The target is an SMI1/KNR4 family protein from Bacillota.

Target sequence: MKVKELEQKLIEINVPKDIYSILKGGLPIEQYCITKDGYNWEVYYSERGSKSGLKIFDDEDMACEYFYNKVAKYAK

Starting nanobody, numbered sequentially: QLQLVESGGGLVQAGGSMRLSCAASGTISRLLIGWHRQAPGKQRELVAKIFRSRTFYDDSVKGRFTISRDNTKNTVYLQMNSLKVEDTAVYYCAAVNPADLDLDYWGQGTQVTVSS

Structure prediction before any mutation:
């Protein structure tokens, strides 16, 4: 999947919007983040002013699938 | 690594109640924690989960089971009321730490047997 459709897919499975951040970057309080950094994609959990579990992908589909699988656990 | 230890299982009559405990070796306040069960010959299934102030229940247990936690004791509970024979299973505690990205934190399981 591409990032443009990622949030809609998370809404469809009822993942709470307050646990993730898409293409906003930075260090939001207690959220799973996906962002683009140059040619790469970053996926991390933002906590205590830092990026925890940072993983870097060179492929948008792989990054979005990884991110989706992490946050989908919070769906109803 | 986080360790989870279930307790409180045993034999109970149908219509009875039982409380399971999951003691964690570390802080649980930021974790997604769930109870799963596996009956003989069946796949393991999610029963209930808790994250922050949110709780979720499988339809088969809604209204009968309540998940809760005590962050000061690093313990999660499953209160099981109006127990049925079909609730007989091994019950497992599982945890996801958002910062760790690892799903392999599982307890050893505790047997719950509901007799008619």
């Amino acid at each position: 999947m591409k990032v443009k459709e990622l949030e809609q897919k998370l809404i469809e499975i009822n993942v709470p919007k307050d646990i993730y951040s898409i293409l906003k970057g930075g260090l939001p309080i207690e959220q799973y983040c996906i962002t683009k950094d140059g040619y790469n994609w970053e996926v991390y959990y933002s906590e205590r002013g830092s990026k925890s579990g940072l993983k870097i992908f060179d492929d948008e589909d792989m990054a979005c699938e990884y991110f989706y699988n992490k946050v989908a656990k919070y769906a109803k | 690594q986080l360790q989870l230890v279930e307790s409180g299982g045993g034999l109970v009559q149908a219509g009875g109640s039982m409380r399971l405990s999951c003691a964690a070796s570390g802080t649980i306040s930021r974790l997604l924690i769930g109870w799963h069960r596996q009956a003989p010959g069946k796949q393991r299934e999610l029963v209930a989960k808790i994250f922050r102030s949110r709780t979720f229940y499988d339809d088969s247990v809604k209204g009968r089971f309540t998940i809760s936690r005590d962050n000061t004791k690093n313990t999660v509970y499953l209160q099981m009321n109006s127990l049925k024979v079909e609730d007989t299973a091994v019950y497992y505690c599982a945890a996801v730490n958002p910062a760790d990205l690892d799903l392999d934190y599982w307890g050893q399981g505790t047997q719950v047997t509901v007799s008619s």

All structures and binding effects here are computed predictions, not experimental findings.

## Step 1: Positions 51 and 54

What happens to binding when the nanobody carries p.Phe51Val and p.Arg54Asp?

Prediction: It likely drops sharply.

In the starting binder's CDR2, Phe51 rests against target Tyr74, while Arg54 touches target Pro16 and forms a salt bridge with Asp18. The variant cannot be placed reliably on the target. Losing the aromatic ring may matter, but neither mutation is isolated.

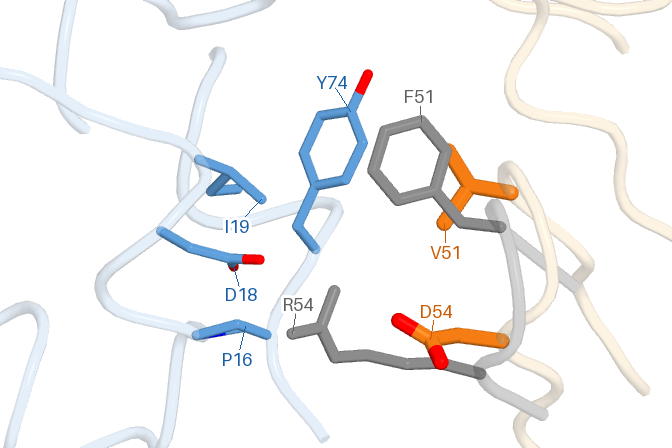
Mutations p.Arg54Asp and p.Phe51Val, with old side chains gray, new ones orange, and target Pro16, Asp18, Ile19 and Tyr74 blue. The close-ups each come from a single predicted structure, whose polar contacts are dashed; the description keeps to bonds found in a majority of the models.

## Step 2: Position 32

Does p.Leu32Tyr reduce the binder's affinity?

Prediction: Yes, greatly.

Binder Leu32, in CDR1, lies against Lys73 and Tyr74 on a target helix. With tyrosine, no convincing complex emerges, suggesting that the larger ring fits poorly there.

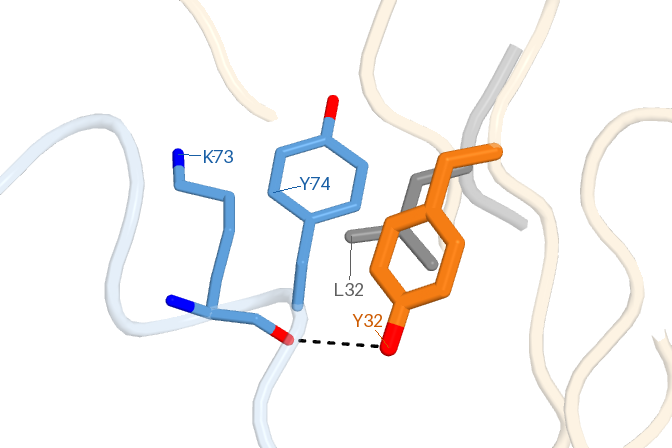
Mutation p.Leu32Tyr beside target Lys73 and Tyr74.

## Step 3: Positions 30 and 98

In which direction do p.Arg30Ile and p.Pro98Tyr push binding?

Prediction: Downward.

Binder Arg30 forms salt bridges with target Glu30 and Glu47, whereas isoleucine only grazes the surface. In CDR3, Tyr98 keeps proline's packing against target Tyr32 and Tyr45 and adds a hydrogen bond to Glu47. The lost charge pairing may outweigh that gain.

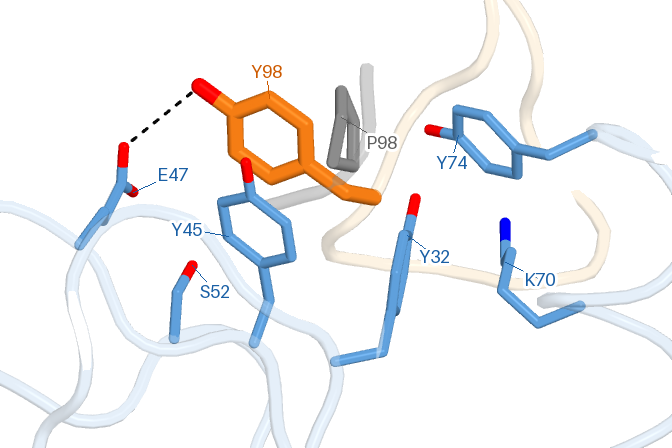
Mutation p.Pro98Tyr near target Tyr32, Tyr45 and Glu47.

## Step 4: Position 103

What happens to binding in the p.Leu103Trp variant?

Prediction: It likely goes down.

Binder Leu103, in CDR3, has no lasting target contact, and the variant's placement is uncertain, so contacts do not explain the loss.

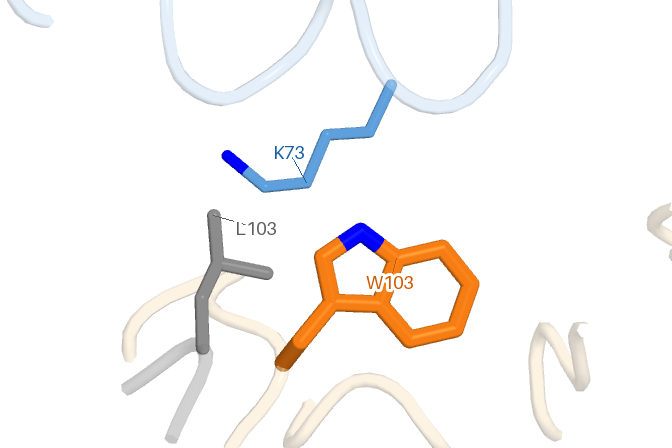
Mutation p.Leu103Trp with target Lys73.

## Step 5: Positions 30 and 32

Do p.Arg30Lys and p.Leu32Trp reduce affinity?

Prediction: Yes, by a wide margin.

No dependable binding arrangement appears. Lysine preserves the positive charge that faces target Glu30 and Glu47, but with shorter reach, while tryptophan may crowd target Lys73 and Tyr74. Either could be responsible.

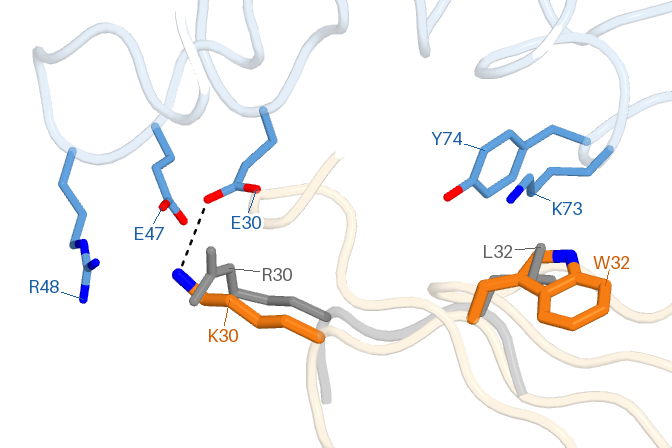
Mutations p.Arg30Lys and p.Leu32Trp with target Glu30, Glu47, Lys73 and Tyr74.

## Step 6: Positions 52 and 56

Which way do p.Arg52Gly and p.Phe56Tyr push binding?

Prediction: Steeply downward.

Binder Arg52 pairs with target Asp18 and hydrogen-bonds to the Glu30 backbone, while binder Phe56 leans on target Lys76. The variant has no clear placement. Since tyrosine keeps the ring, removing arginine's side chain seems the likelier cause.

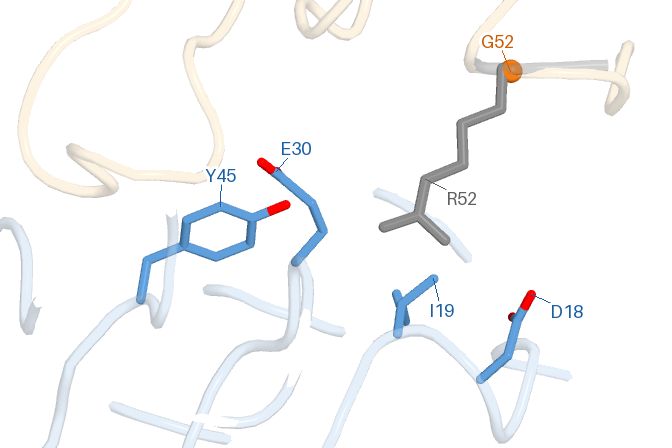
Mutation p.Arg52Gly, overlaid on the earlier design's pose, near target Asp18 and Glu30.

## Step 7: Positions 32, 54 and 98

What happens to binding with p.Leu32Tyr, p.Arg54Lys and p.Pro98Leu?

Prediction: It likely falls a long way.

These positions normally touch target Tyr74, Asp18 and Tyr45, respectively, but the variant yields no trustworthy complex. Because p.Leu32Tyr is very damaging alone, we learn little about its companions.

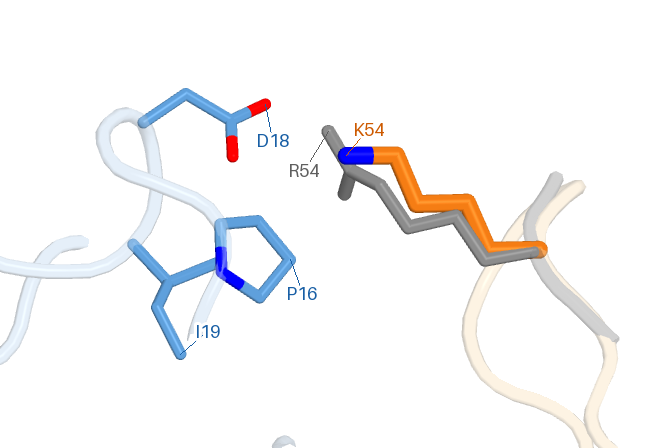
Mutation p.Arg54Lys, overlaid on the earlier design's pose, near target Pro16, Asp18 and Ile19.

## Step 8: Positions 49, 52 and 56

Do p.Lys49Asp, p.Arg52His and p.Phe56Glu reduce affinity?

Prediction: Yes, severely.

Binder Lys49 donates hydrogen bonds to the target backbone at Lys73 and Ala75, which aspartate cannot do. Histidine is probably a poor partner for target Asp18, and glutamate removes the ring beside target Lys76. The variant cannot be positioned with confidence, and the effects remain entangled.

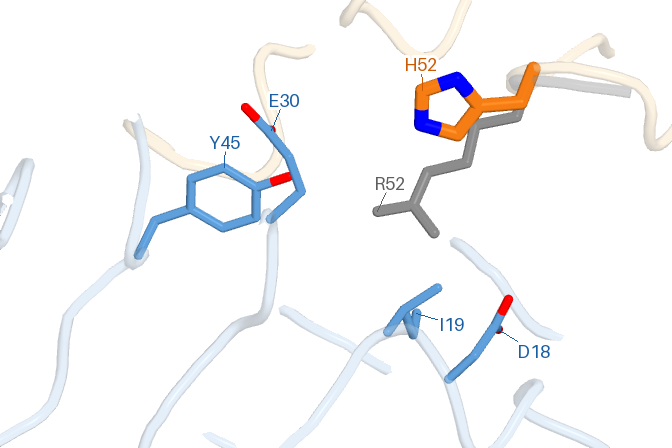
Mutation p.Arg52His, overlaid on the earlier design's pose, near target Asp18 and Glu30.

## Step 9: Positions 56 and 101

In which direction do p.Phe56Tyr and p.Leu101Asp push binding?

Prediction: Neither; it stays roughly put.

Binder Tyr56 packs against target Lys76 just as phenylalanine does. Binder Leu101 nestles among target Tyr32, Gly53, Tyr66 and Lys70, whereas aspartate hydrogen-bonds to Tyr66 and forms a salt bridge with Lys70, apparently an even trade. The starting design remains the running best.

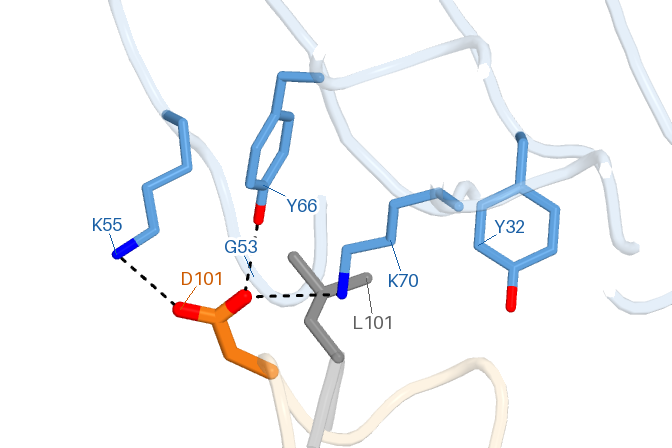
Mutation p.Leu101Asp among target Tyr32, Gly53, Tyr66 and Lys70.

## Step 10: Positions 56 and 101 again

What happens to binding with p.Phe56Tyr and p.Leu101Ser?

Prediction: It likely goes up.

Binder Tyr56 still meets target Lys76. Binder Ser101 touches target Tyr32, and its backbone hydrogen bond moves from target Lys70 to Lys73. Binder Pro98 gains a backbone bond to target Tyr32. Comparison with step 9 favors serine over aspartate, perhaps because the loop settles differently. Both mutations enter the running best.

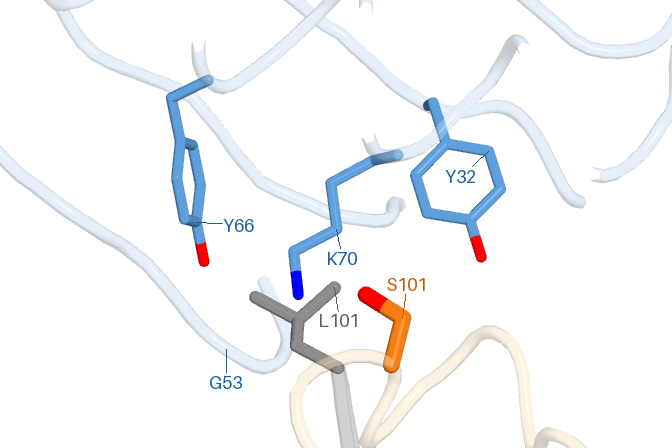
Mutation p.Leu101Ser among target Tyr32, Gly53, Tyr66 and Lys70.

## Step 11: Positions 32 and 51

Do p.Leu32Ala and p.Phe51His reduce affinity?

Prediction: Yes, drastically.

Binder Leu32 and Phe51 both press against target Tyr74. Shrinking one and making the other more polar plausibly erodes this hydrophobic patch, though no reliable structure shows it.

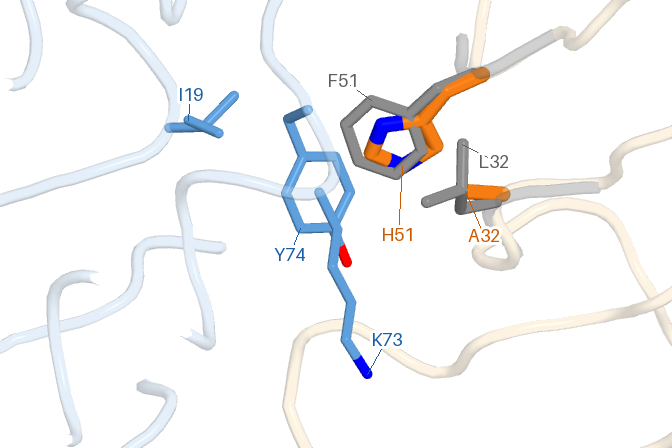
Mutations p.Phe51His and p.Leu32Ala, overlaid on the earlier design's pose, near target Ile19, Lys73 and Tyr74.

## Step 12: Position 99

Which way does p.Ala99Pro push binding?

Prediction: Downward.

Binder Ala99 brushes target Tyr45, Glu47, Ser52 and Gly53. Proline sits more firmly on Tyr45, and backbone hydrogen bonds appear elsewhere, but binder Asp102 loses its bond to target Tyr66. Proline's rigidity may suit this particular version of CDR3 poorly.

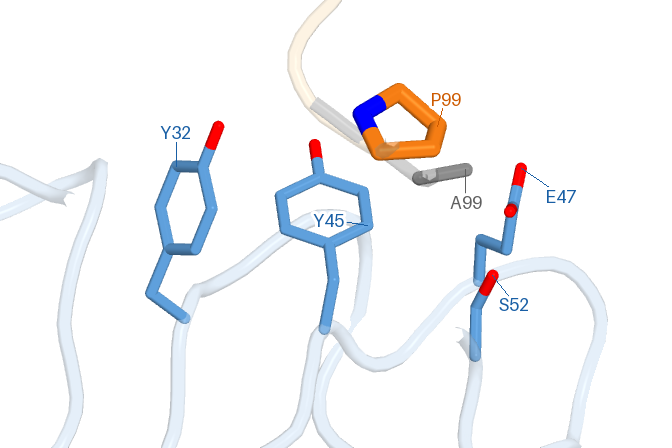
Mutation p.Ala99Pro near target Tyr45, Glu47 and Ser52.

## Step 13: Positions 99, 101 and 103

What happens to binding with p.Ala99Pro, p.Ser101Leu and p.Leu103Glu?

Prediction: It likely rises.

Binder Pro99 packs against target Tyr45 and Glu47. The restored Leu101 meets target Tyr44, Tyr45 and Tyr66, with a backbone hydrogen bond to Lys70, while binder Glu103 makes no persistent contact. Proline alone loses in step 12, so the other two mutations together reverse that result, although their shares are unknown. All three join the running best.

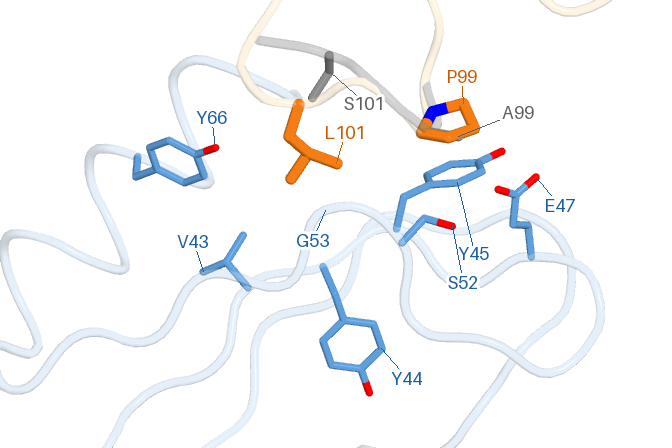
Mutations p.Ser101Leu and p.Ala99Pro with target Tyr44, Tyr45, Glu47 and Tyr66.

## Step 14: Positions 30 and 101

Do p.Arg30Tyr and p.Leu101Phe reduce affinity?

Prediction: Yes, greatly.

Binder Phe101 keeps leucine's contacts and adds packing against target Tyr32, Val43 and Lys70. Binder Tyr30, however, gives up the salt bridges to target Glu30 and Glu47 and finds no stable partner. As in step 3, extra packing seemingly cannot replace those charge pairs.

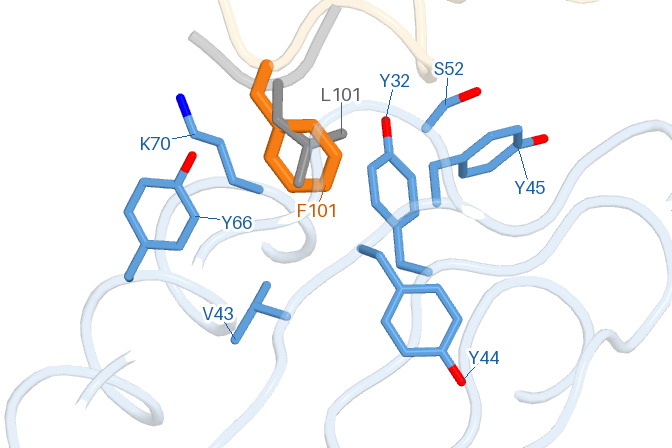
Mutation p.Leu101Phe among target Tyr32, Val43, Tyr44, Tyr45, Tyr66 and Lys70.

## Step 15: Position 99 again

In which direction does p.Pro99Arg push binding?

Prediction: Sharply downward.

Binder Arg99 gains a salt bridge with target Glu47 and touches Ser52, but both this position and binder Leu101 lose contact with target Tyr45. Covering that ring appears more valuable here than another charge pair.

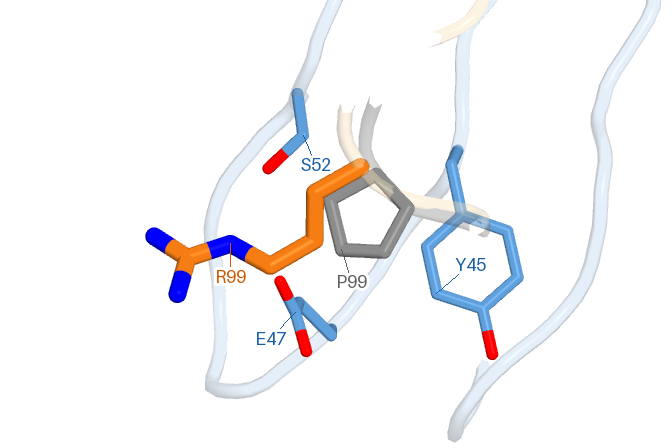
Mutation p.Pro99Arg near target Tyr45, Glu47 and Ser52.

## Step 16: Position 54

What happens to binding in the p.Arg54Glu variant?

Prediction: It likely goes up.

In the running best, binder Arg54 contacts target Pro16 and Asp18 but also lies near the positively charged Lys76. Glutamate trades those contacts for a salt bridge with Lys76, plausibly turning repulsion into attraction. Binder Phe51 and Val96 also gain packing against target Ile19 and Tyr74, respectively. The mutation is kept, and it suggests that negative charge at position 54 need not explain the loss in step 1.

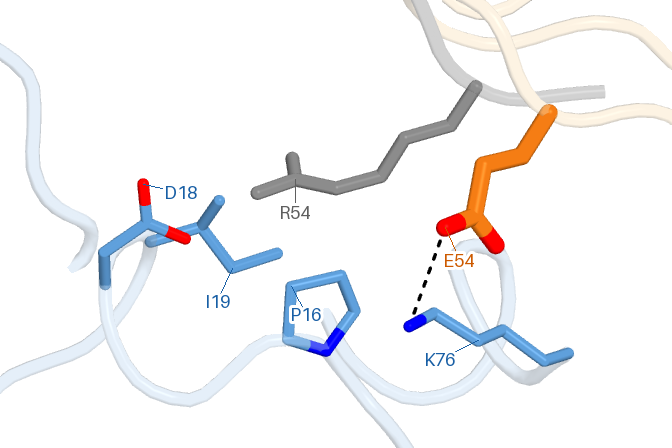
Mutation p.Arg54Glu with target Pro16, Asp18, Ile19 and Lys76.

## What does this target want?

The best design overall carries p.Arg54Glu, p.Phe56Tyr, p.Ala99Pro and p.Leu103Glu. Its interface is modelled with confidence, and it is predicted to bind far better than the start.

Final sequence: QLQLVESGGGLVQAGGSMRLSCAASGTISRLLIGWHRQAPGKQRELVAKIFRSETYYDDSVKGRFTISRDNTKNTVYLQMNSLKVEDTAVYYCAAVNPPDLDEDYWGQGTQVTVSS

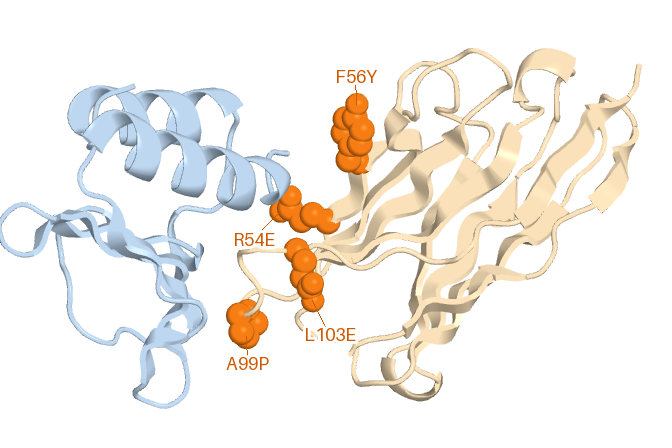
The final complex, with the target pale blue, the binder pale orange and side chains that differ from the start as orange spheres.

The predictions favor charges matched to their local partners: binder Arg30 for target Glu30 and Glu47, binder Arg52 for target Asp18, and binder Glu54 for target Lys76. Binder Lys49 donates hydrogen bonds to the target backbone. The acidic CDR3 engages a target helix, with binder Asp104 pairing with Lys70 and Lys73, Asp102 bonding to Tyr66, and Asp100 and Glu103 making backbone bonds to Lys70.

They also favor well-sized hydrophobic side chains: binder Leu32 and Phe51 against target Tyr74, and binder Pro98, Pro99 and Leu101 around target Tyr45. Position 101 can accept polar residues, and the value of Pro99 depends on its neighbors.

The variants to avoid are those that enlarge binder residue 32, thin the packing on target Tyr74, give up binder Arg30 or Arg52, or place arginine at binder position 99 or tryptophan at 103. Several of these warnings rest on combined mutations, so they are less certain for any single change.